Biochemist: The site on this putative RecA/RadA family phage recombinase from Chryseobacterium sp. 7 is mostly loops, mixing threonines, alanines and prolines with a few charges. How does an antibody Fv grip a surface with so few large hydrophobic side chains?

The target: MKNYIEKGEFLHTVLEDTVKGGDLVIKEDTIGVAVSDGNGIDLCAIAVEGVFELPKATGVALSQGKKAYFISADKTVTGVASGNTLIGYVWETADATNPVVRVKIG

The starting Fv: VH: QVQLKESGPGLVAPSQSLSITCTVSGFSRTLSVTNWVRQPPGKGLEWLGMIWWNDKKYYNSALKSRLSISKDNSKSQVFLKMNSLHTDDTARYYCARKDTSNSDYWGQGTTLTVSS VL: DIQMTQSPASLSASVGETVTITCRASGNTDKDVAWYQQKQGKSPQLLVYYADKLEDGVPSRFSGSGSGTQYSLKINSLQPEDFGSYYCQHNGANSQTFGGGTKLEIK

Modelled complex:
């Protein structure tokens, strides 16, 4: 196949030094999880597909298969679409008391 | 494996304050929520409050004016303070913690007796 | 805060029987309901979360059900080790409330 380049599992970009490995990253319209800490200089990988464990907004239950949205101000996952960025789907039910949720991105 | 141990004064006079410490040992993830629950002798469970990894705090509305929850991550400790104690605050006090699993970890509890 | 009315307060049953414990919420809980078992002298243990999800390691004879304001815990084929107290719990957005409890005694 002459136009195949790569599997597309990772997007390489410069990440600011405020970004830590495991953080959700929004690059333009692309959703990813930082593979390593940013330093503002070197290319870093963000994983653009996979299931990741992310901080969940306090007090909300998220049901398996529902859409997951990211609150940029809190850096947490919610089920509320308004004002938030769609990042993927809830991979397994997290009840209201769970501090994290597993989300499929990509 | 994560273990929780509550420590407190055991016996306190009415109108005084309670301070109980929950010490977390073993490997525990920083994304967590810790709950305080009490159980009077021979009675049911009563939720007191919780503190989330980001310092958000929630309290039983009936007890909120007397309760304060705080934590010290450097010592792996969570604190419960209760003011203006009454004899009916006599109970076993538990801390319970949830991290990245759907399982709770519970301490064995510590008994508080409020008596003159 | 949501109030949880649990019934019955006590229950006697024989090994091998099926028992059901119910809990009624004072308002819609959106399945934010858990069930705990507490054996005498021990800390509570989670059985069921989100109304019907079984905690890892809990025997399949336990099951939860319900929605809205009505919730149930069912124990099929009761075993001697199931003796103890059971509590429903609402664990909602910013508060939690336990039911009054059910003491399960083996005949």

Structural biologist: We can compare mutants with the template, the best design so far. All structures and binding changes here are computed, not measured. Numbering runs sequentially along each chain; H: and L: mark the antibody's heavy and light chains, and unprefixed residues are the target's.

Biochemist: What does L:Y50S do?

Structural biologist: It brings a large predicted loss. This CDR-L2 tyrosine lies against A61 and T93 and hydrogen-bonds to S63. Serine keeps a hydroxyl but probably lacks the reach, and the mutant cannot be placed reliably.

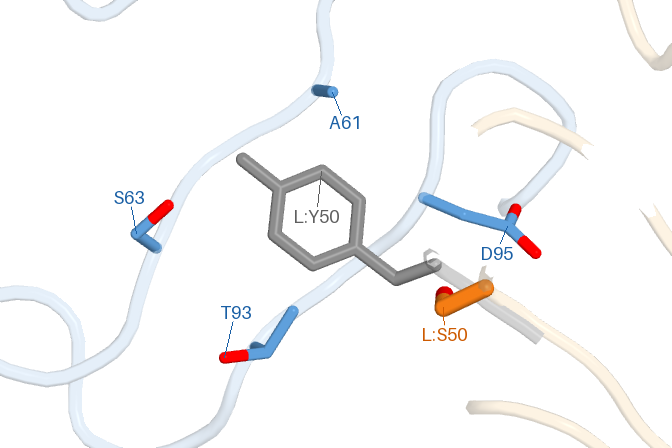
L:Y50S near A61, S63, T93 and D95, with the old side chain gray, the new one orange and target residues blue. Throughout, dashed lines are the polar contacts of just the one model drawn; only those that persist from model to model count as bonds in the text.

Biochemist: And H:V33P+H:T100A+L:Y49L?

Structural biologist: The predicted loss is large. In the template, H:V33 meets P99, H:T100 meets V100, and framework residue L:Y49 grazes T93 and D95. The mutant's pose is uncertain, and no mutation can be singled out.

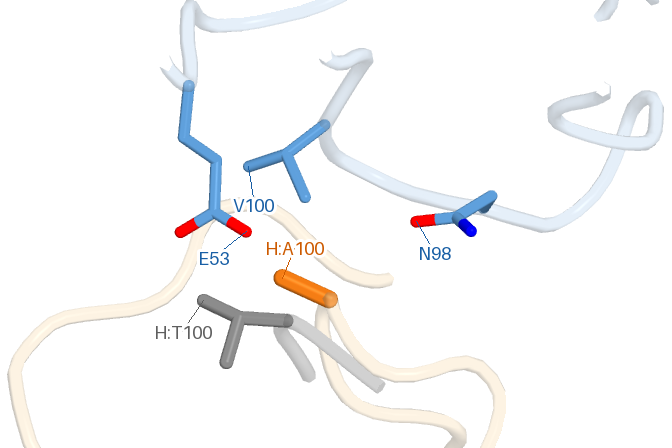
H:T100A, overlaid on the template pose, near E53, N98 and V100.

Biochemist: How about H:K98R+L:Y50Q?

Structural biologist: Again a large predicted loss, without a dependable pose. H:K98 in CDR-H3 forms a salt bridge with D95, hydrogen-bonds to T97 and touches N98 and P99. Arginine's broader tip may fit poorly, but losing the L:Y50 ring could suffice.

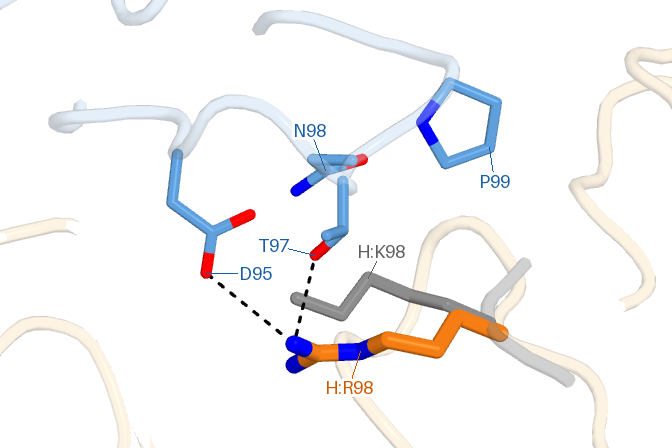
H:K98R near D95, T97, N98 and P99.

Biochemist: What about H:L31Y?

Structural biologist: That gives a predicted gain and becomes the template. Both side chains rest on P55 and V100 from CDR-H1. The flat ring may cover them better, since aromatics often stack well against proline.

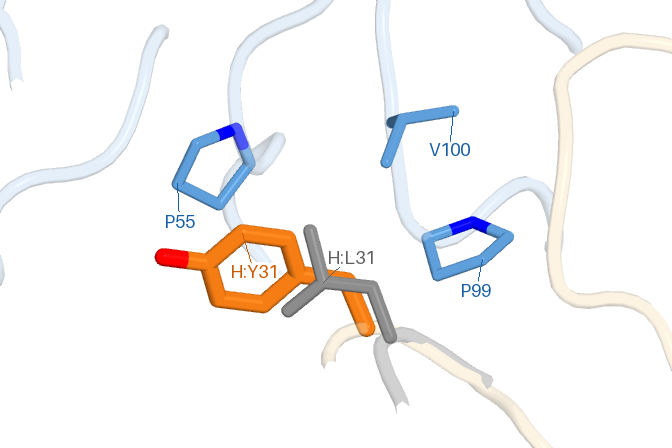
H:L31Y near P55, P99 and V100.

Biochemist: And H:S103A?

Structural biologist: Predicted binding is essentially unchanged, so the template stays. Neither side chain at this CDR-H3 position makes lasting contact with the target.

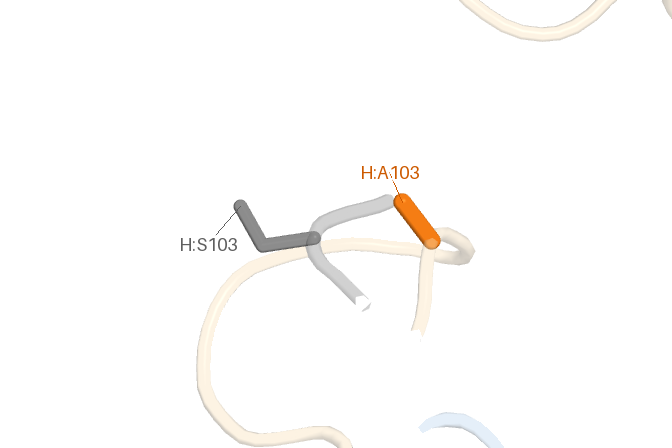
H:S103A, with no target residue close enough to draw.

Biochemist: What comes of H:S32Y+H:T34V+H:Y58F?

Structural biologist: A predicted gain, and all three carry forward. H:Y32 only brushes P99, as serine did, H:34 stays off the target, and H:F58 gives up tyrosine's hydrogen bond to T58. Elsewhere, T97 gains contact with H:M50 and a hydrogen bond from L:N91. The interface may settle differently, but no single mutation can take credit.

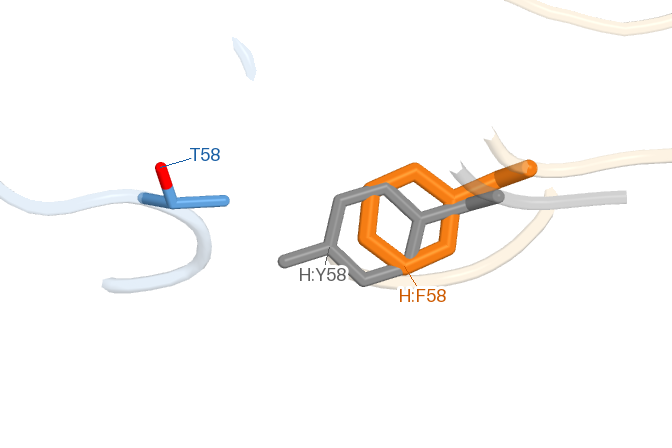
H:Y58F near T58.

Biochemist: And H:Y31L+H:Y32W+H:V33E?

Structural biologist: This mutant shows a large predicted loss and no trustworthy pose. It removes the ring from P55 and V100, enlarges H:32, and puts a charge where valine meets nonpolar P99. Each could contribute.

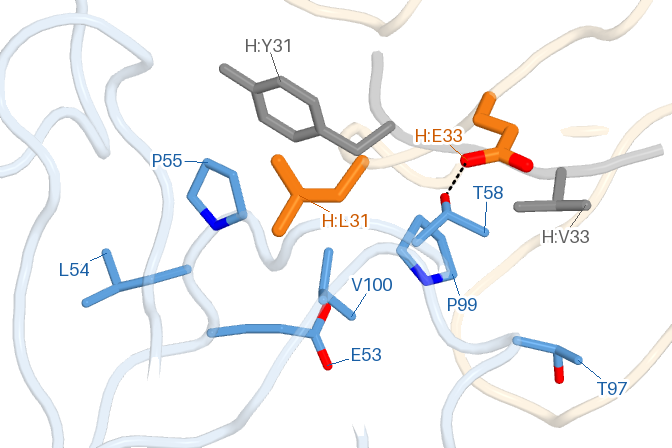
H:Y31L and H:V33E near E53, P55, P99 and V100.

Biochemist: What happens with H:N102G?

Structural biologist: A large loss is predicted. The CDR-H3 asparagine hydrogen-bonds to N98 and the T93 backbone, which glycine has no side chain to reach. H:K98 also lets go of T97 and P99, and H:T100 loses a hydrogen bond to E53, suggesting that the amide steadies the whole loop.

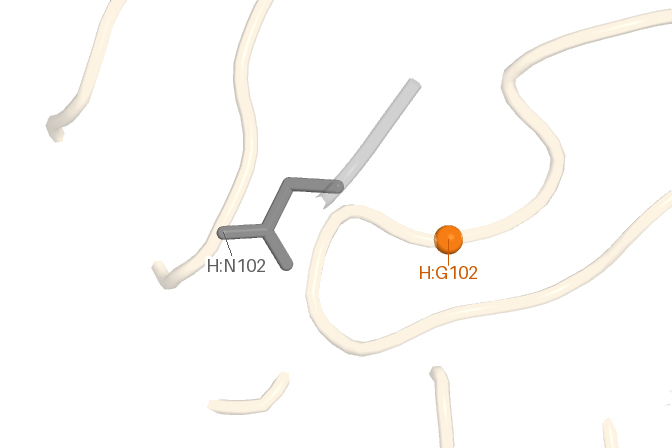
H:N102G, with the template overlaid on the mutant pose and no target residue close enough to draw.

Biochemist: And H:Y31G+H:Y32K+L:G92M?

Structural biologist: Together they cause a large predicted loss, with uncertain placement. Glycine cannot cover P55 and V100, lysine brings charge near P99, and methionine adds bulk where L:G92 skims A96 and T97. Their effects cannot be separated.

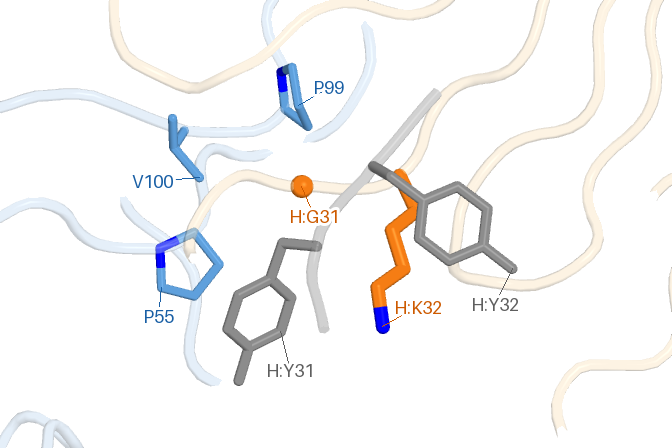
H:Y31G and H:Y32K, overlaid on the template pose, near P55, P99 and V100.

Biochemist: How does H:S103A+L:Q96L fare?

Structural biologist: It earns a predicted gain and is the new template. In CDR-L3, glutamine hardly reaches T97, whereas leucine sits against it, plausibly suiting its methyl group. H:A103 remains off the target and was neutral in an earlier template, which points toward the leucine. L:D32 now touches D95 and hydrogen-bonds to the A96 backbone, while the contacts of H:M50 with T97, H:T100 with E53 and L:N91 with D95 disappear.

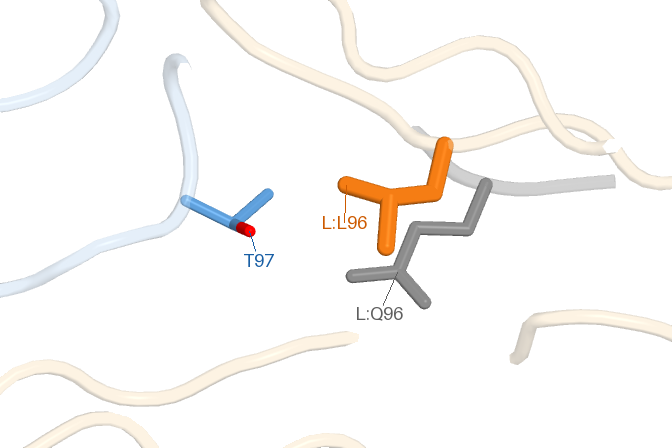
L:Q96L near T97.

Biochemist: What about L:Y49V?

Structural biologist: That is a predicted loss. Tyrosine only grazes T93 and D95, and valine still grazes D95, but H:N102 loses its hydrogen bonds to T93 and N98. This framework ring may help position CDR-H3.

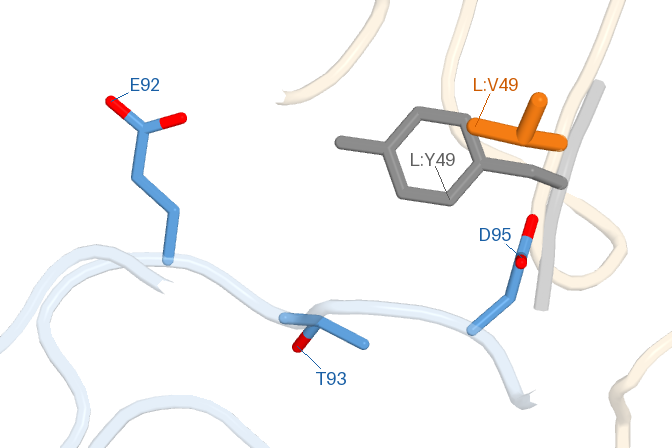
L:Y49V near E92, T93 and D95.

Biochemist: And H:W53I?

Structural biologist: The outcome is a predicted loss. The CDR-H2 tryptophan lightly touches P55, T76 and P99, while isoleucine falls short. New contacts elsewhere, including H:T100 with E53, apparently fail to replace that broad cover.

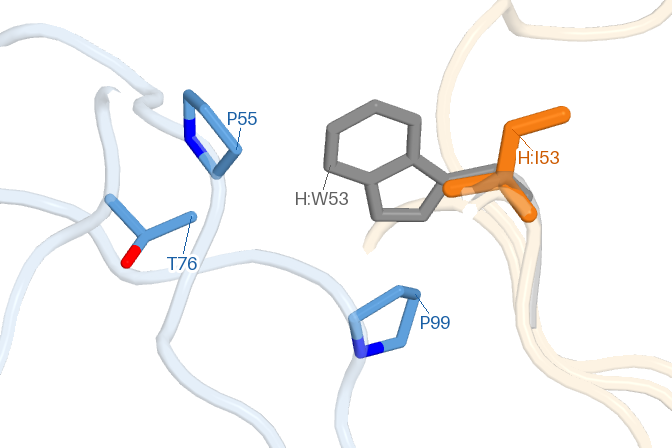
H:W53I near P55, T76 and P99.

Biochemist: What does H:Y31Q+H:F58Y+L:Y50I give?

Structural biologist: A large predicted loss. H:Q31 still meets P55 and V100, and H:Y58 regains its hydrogen bond to T58. L:I50 touches T93 and D95 but cannot bond to S63, and H:N102 releases the T93 backbone. Losing either the H:31 or L:50 ring could matter.

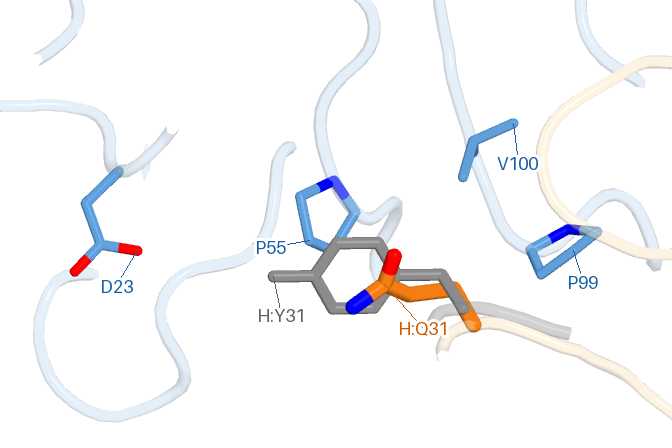
H:Y31Q near D23, P55, P99 and V100.

Biochemist: And H:Y31L+H:Y32R+L:D32P?

Structural biologist: These produce a large predicted loss, and no clear pose emerges. The ring over P55 goes, a charge arrives near P99, and proline replaces the CDR-L1 aspartate bonded to A96, possibly distorting its loop. The cause stays unresolved.

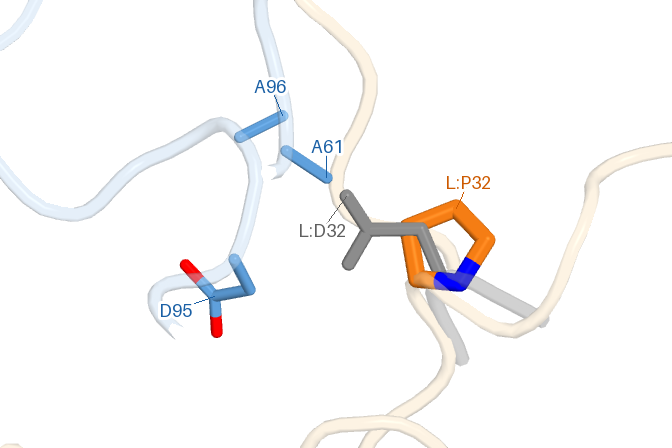
L:D32P, overlaid on the template pose, near A61, D95 and A96.

Biochemist: How about H:W52L+H:N102L+L:Y49L?

Structural biologist: The predicted loss is large here too, and the pose unreliable. H:W52 spans T58, T97, N98 and P99, probably too much for leucine to cover. The H:N102 amide and L:Y49 ring also go, so the blame may be shared.

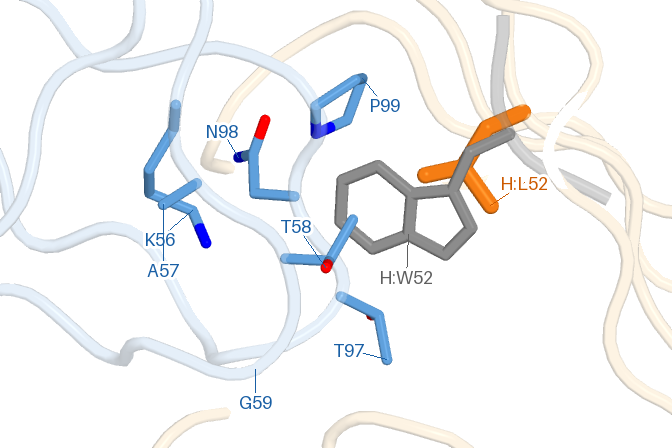
H:W52L near T58, T97, N98 and P99.

Biochemist: And L:D32G?

Structural biologist: No real change is predicted, and the template keeps aspartate. Glycine gives up contact with D95 and the A96 hydrogen bond, but also removes a negative charge beside negative D95. Those effects may cancel, helped by new contacts from H:M50, H:T100 and H:N102.

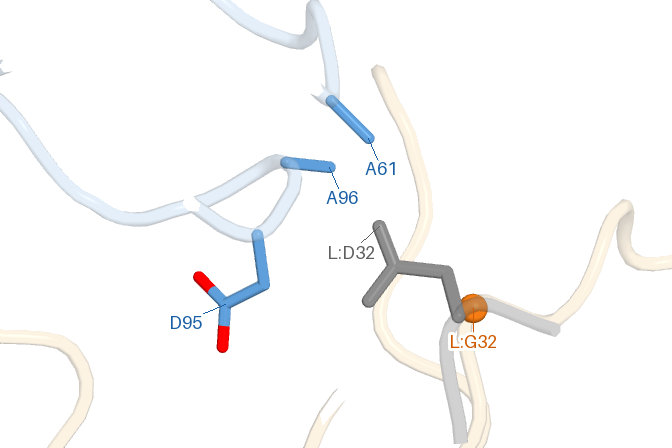
L:D32G near A61, D95 and A96.

Biochemist: What follows from H:N102I+L:Y50P?

Structural biologist: A large predicted loss. H:I102 merely brushes R102 and L:P50 leaves the target, so the hydrogen bonds to T93, N98 and S63 vanish. L:D32 and L:L96 lose their holds on A96 and T97. Fresh contacts, H:W52 with A96 and L:Y49 with D95, seem poor compensation.

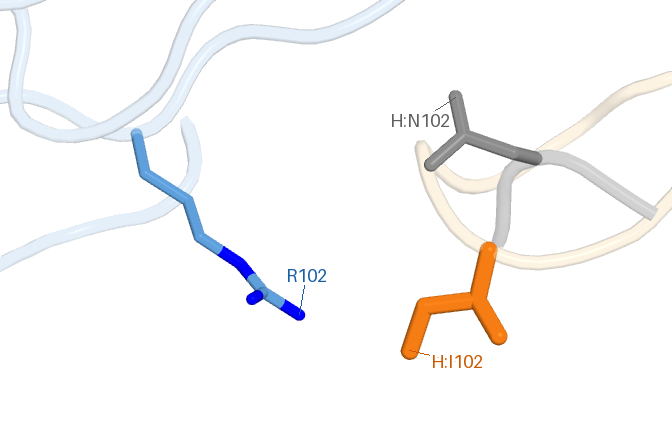
H:N102I near R102, with the template overlaid on the mutant pose.

Biochemist: And L:N91R?

Structural biologist: It yields a predicted loss. Arginine keeps asparagine's contact with T97 and adds a salt bridge to D95, from which L:D32 withdraws. That looks favorable, so the contacts do not explain the result.

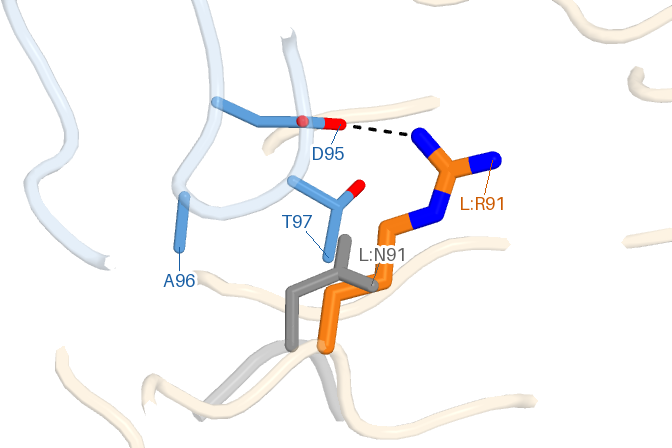
L:N91R near D95, A96 and T97.

Biochemist: Which design comes out best?

Structural biologist: The one carrying H:L31Y+H:S32Y+H:T34V+H:Y58F+H:S103A+L:Q96L, with a large predicted gain over the start and a confidently modelled interface.

Its sequence: VH: QVQLKESGPGLVAPSQSLSITCTVSGFSRTYYVVNWVRQPPGKGLEWLGMIWWNDKKFYNSALKSRLSISKDNSKSQVFLKMNSLHTDDTARYYCARKDTSNADYWGQGTTLTVSS VL: DIQMTQSPASLSASVGETVTITCRASGNTDKDVAWYQQKQGKSPQLLVYYADKLEDGVPSRFSGSGSGTQYSLKINSLQPEDFGSYYCQHNGANSLTFGGGTKLEIK

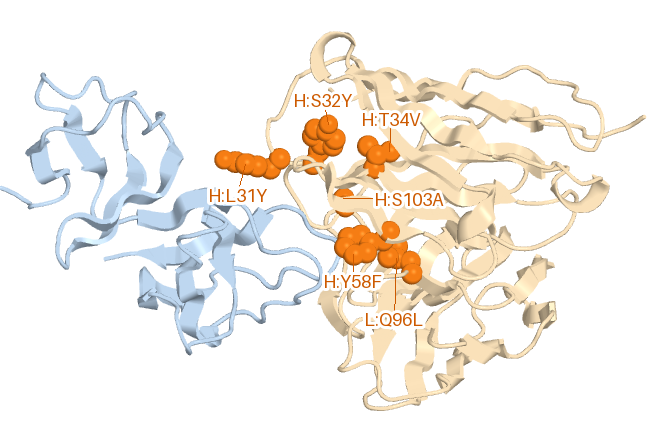
The final complex, with the target pale blue, the binder pale orange and side chains that differ from the start as orange spheres.

Biochemist: So what does this target want from a binder?

Structural biologist: The predictions favor broad rings over its small side chains: H:Y31 on P55 and V100, H:W53 nearby, and L:Y50 reaching T93 and S63, with L:Y49 in support. The stretch from T93 to P99 favors precise polar partners, notably H:N102, and apparently a nonpolar L:L96 against T97. H:W52 across that loop, H:V33 on P99 and H:K98 at D95 also carry the modelled interface, though they change only in combinations. H:103 and L:32 tolerate the smaller residues tried. The predictions argue against shrinking those rings, removing the H:102 amide, or adding arginine at L:91 just to make another salt bridge.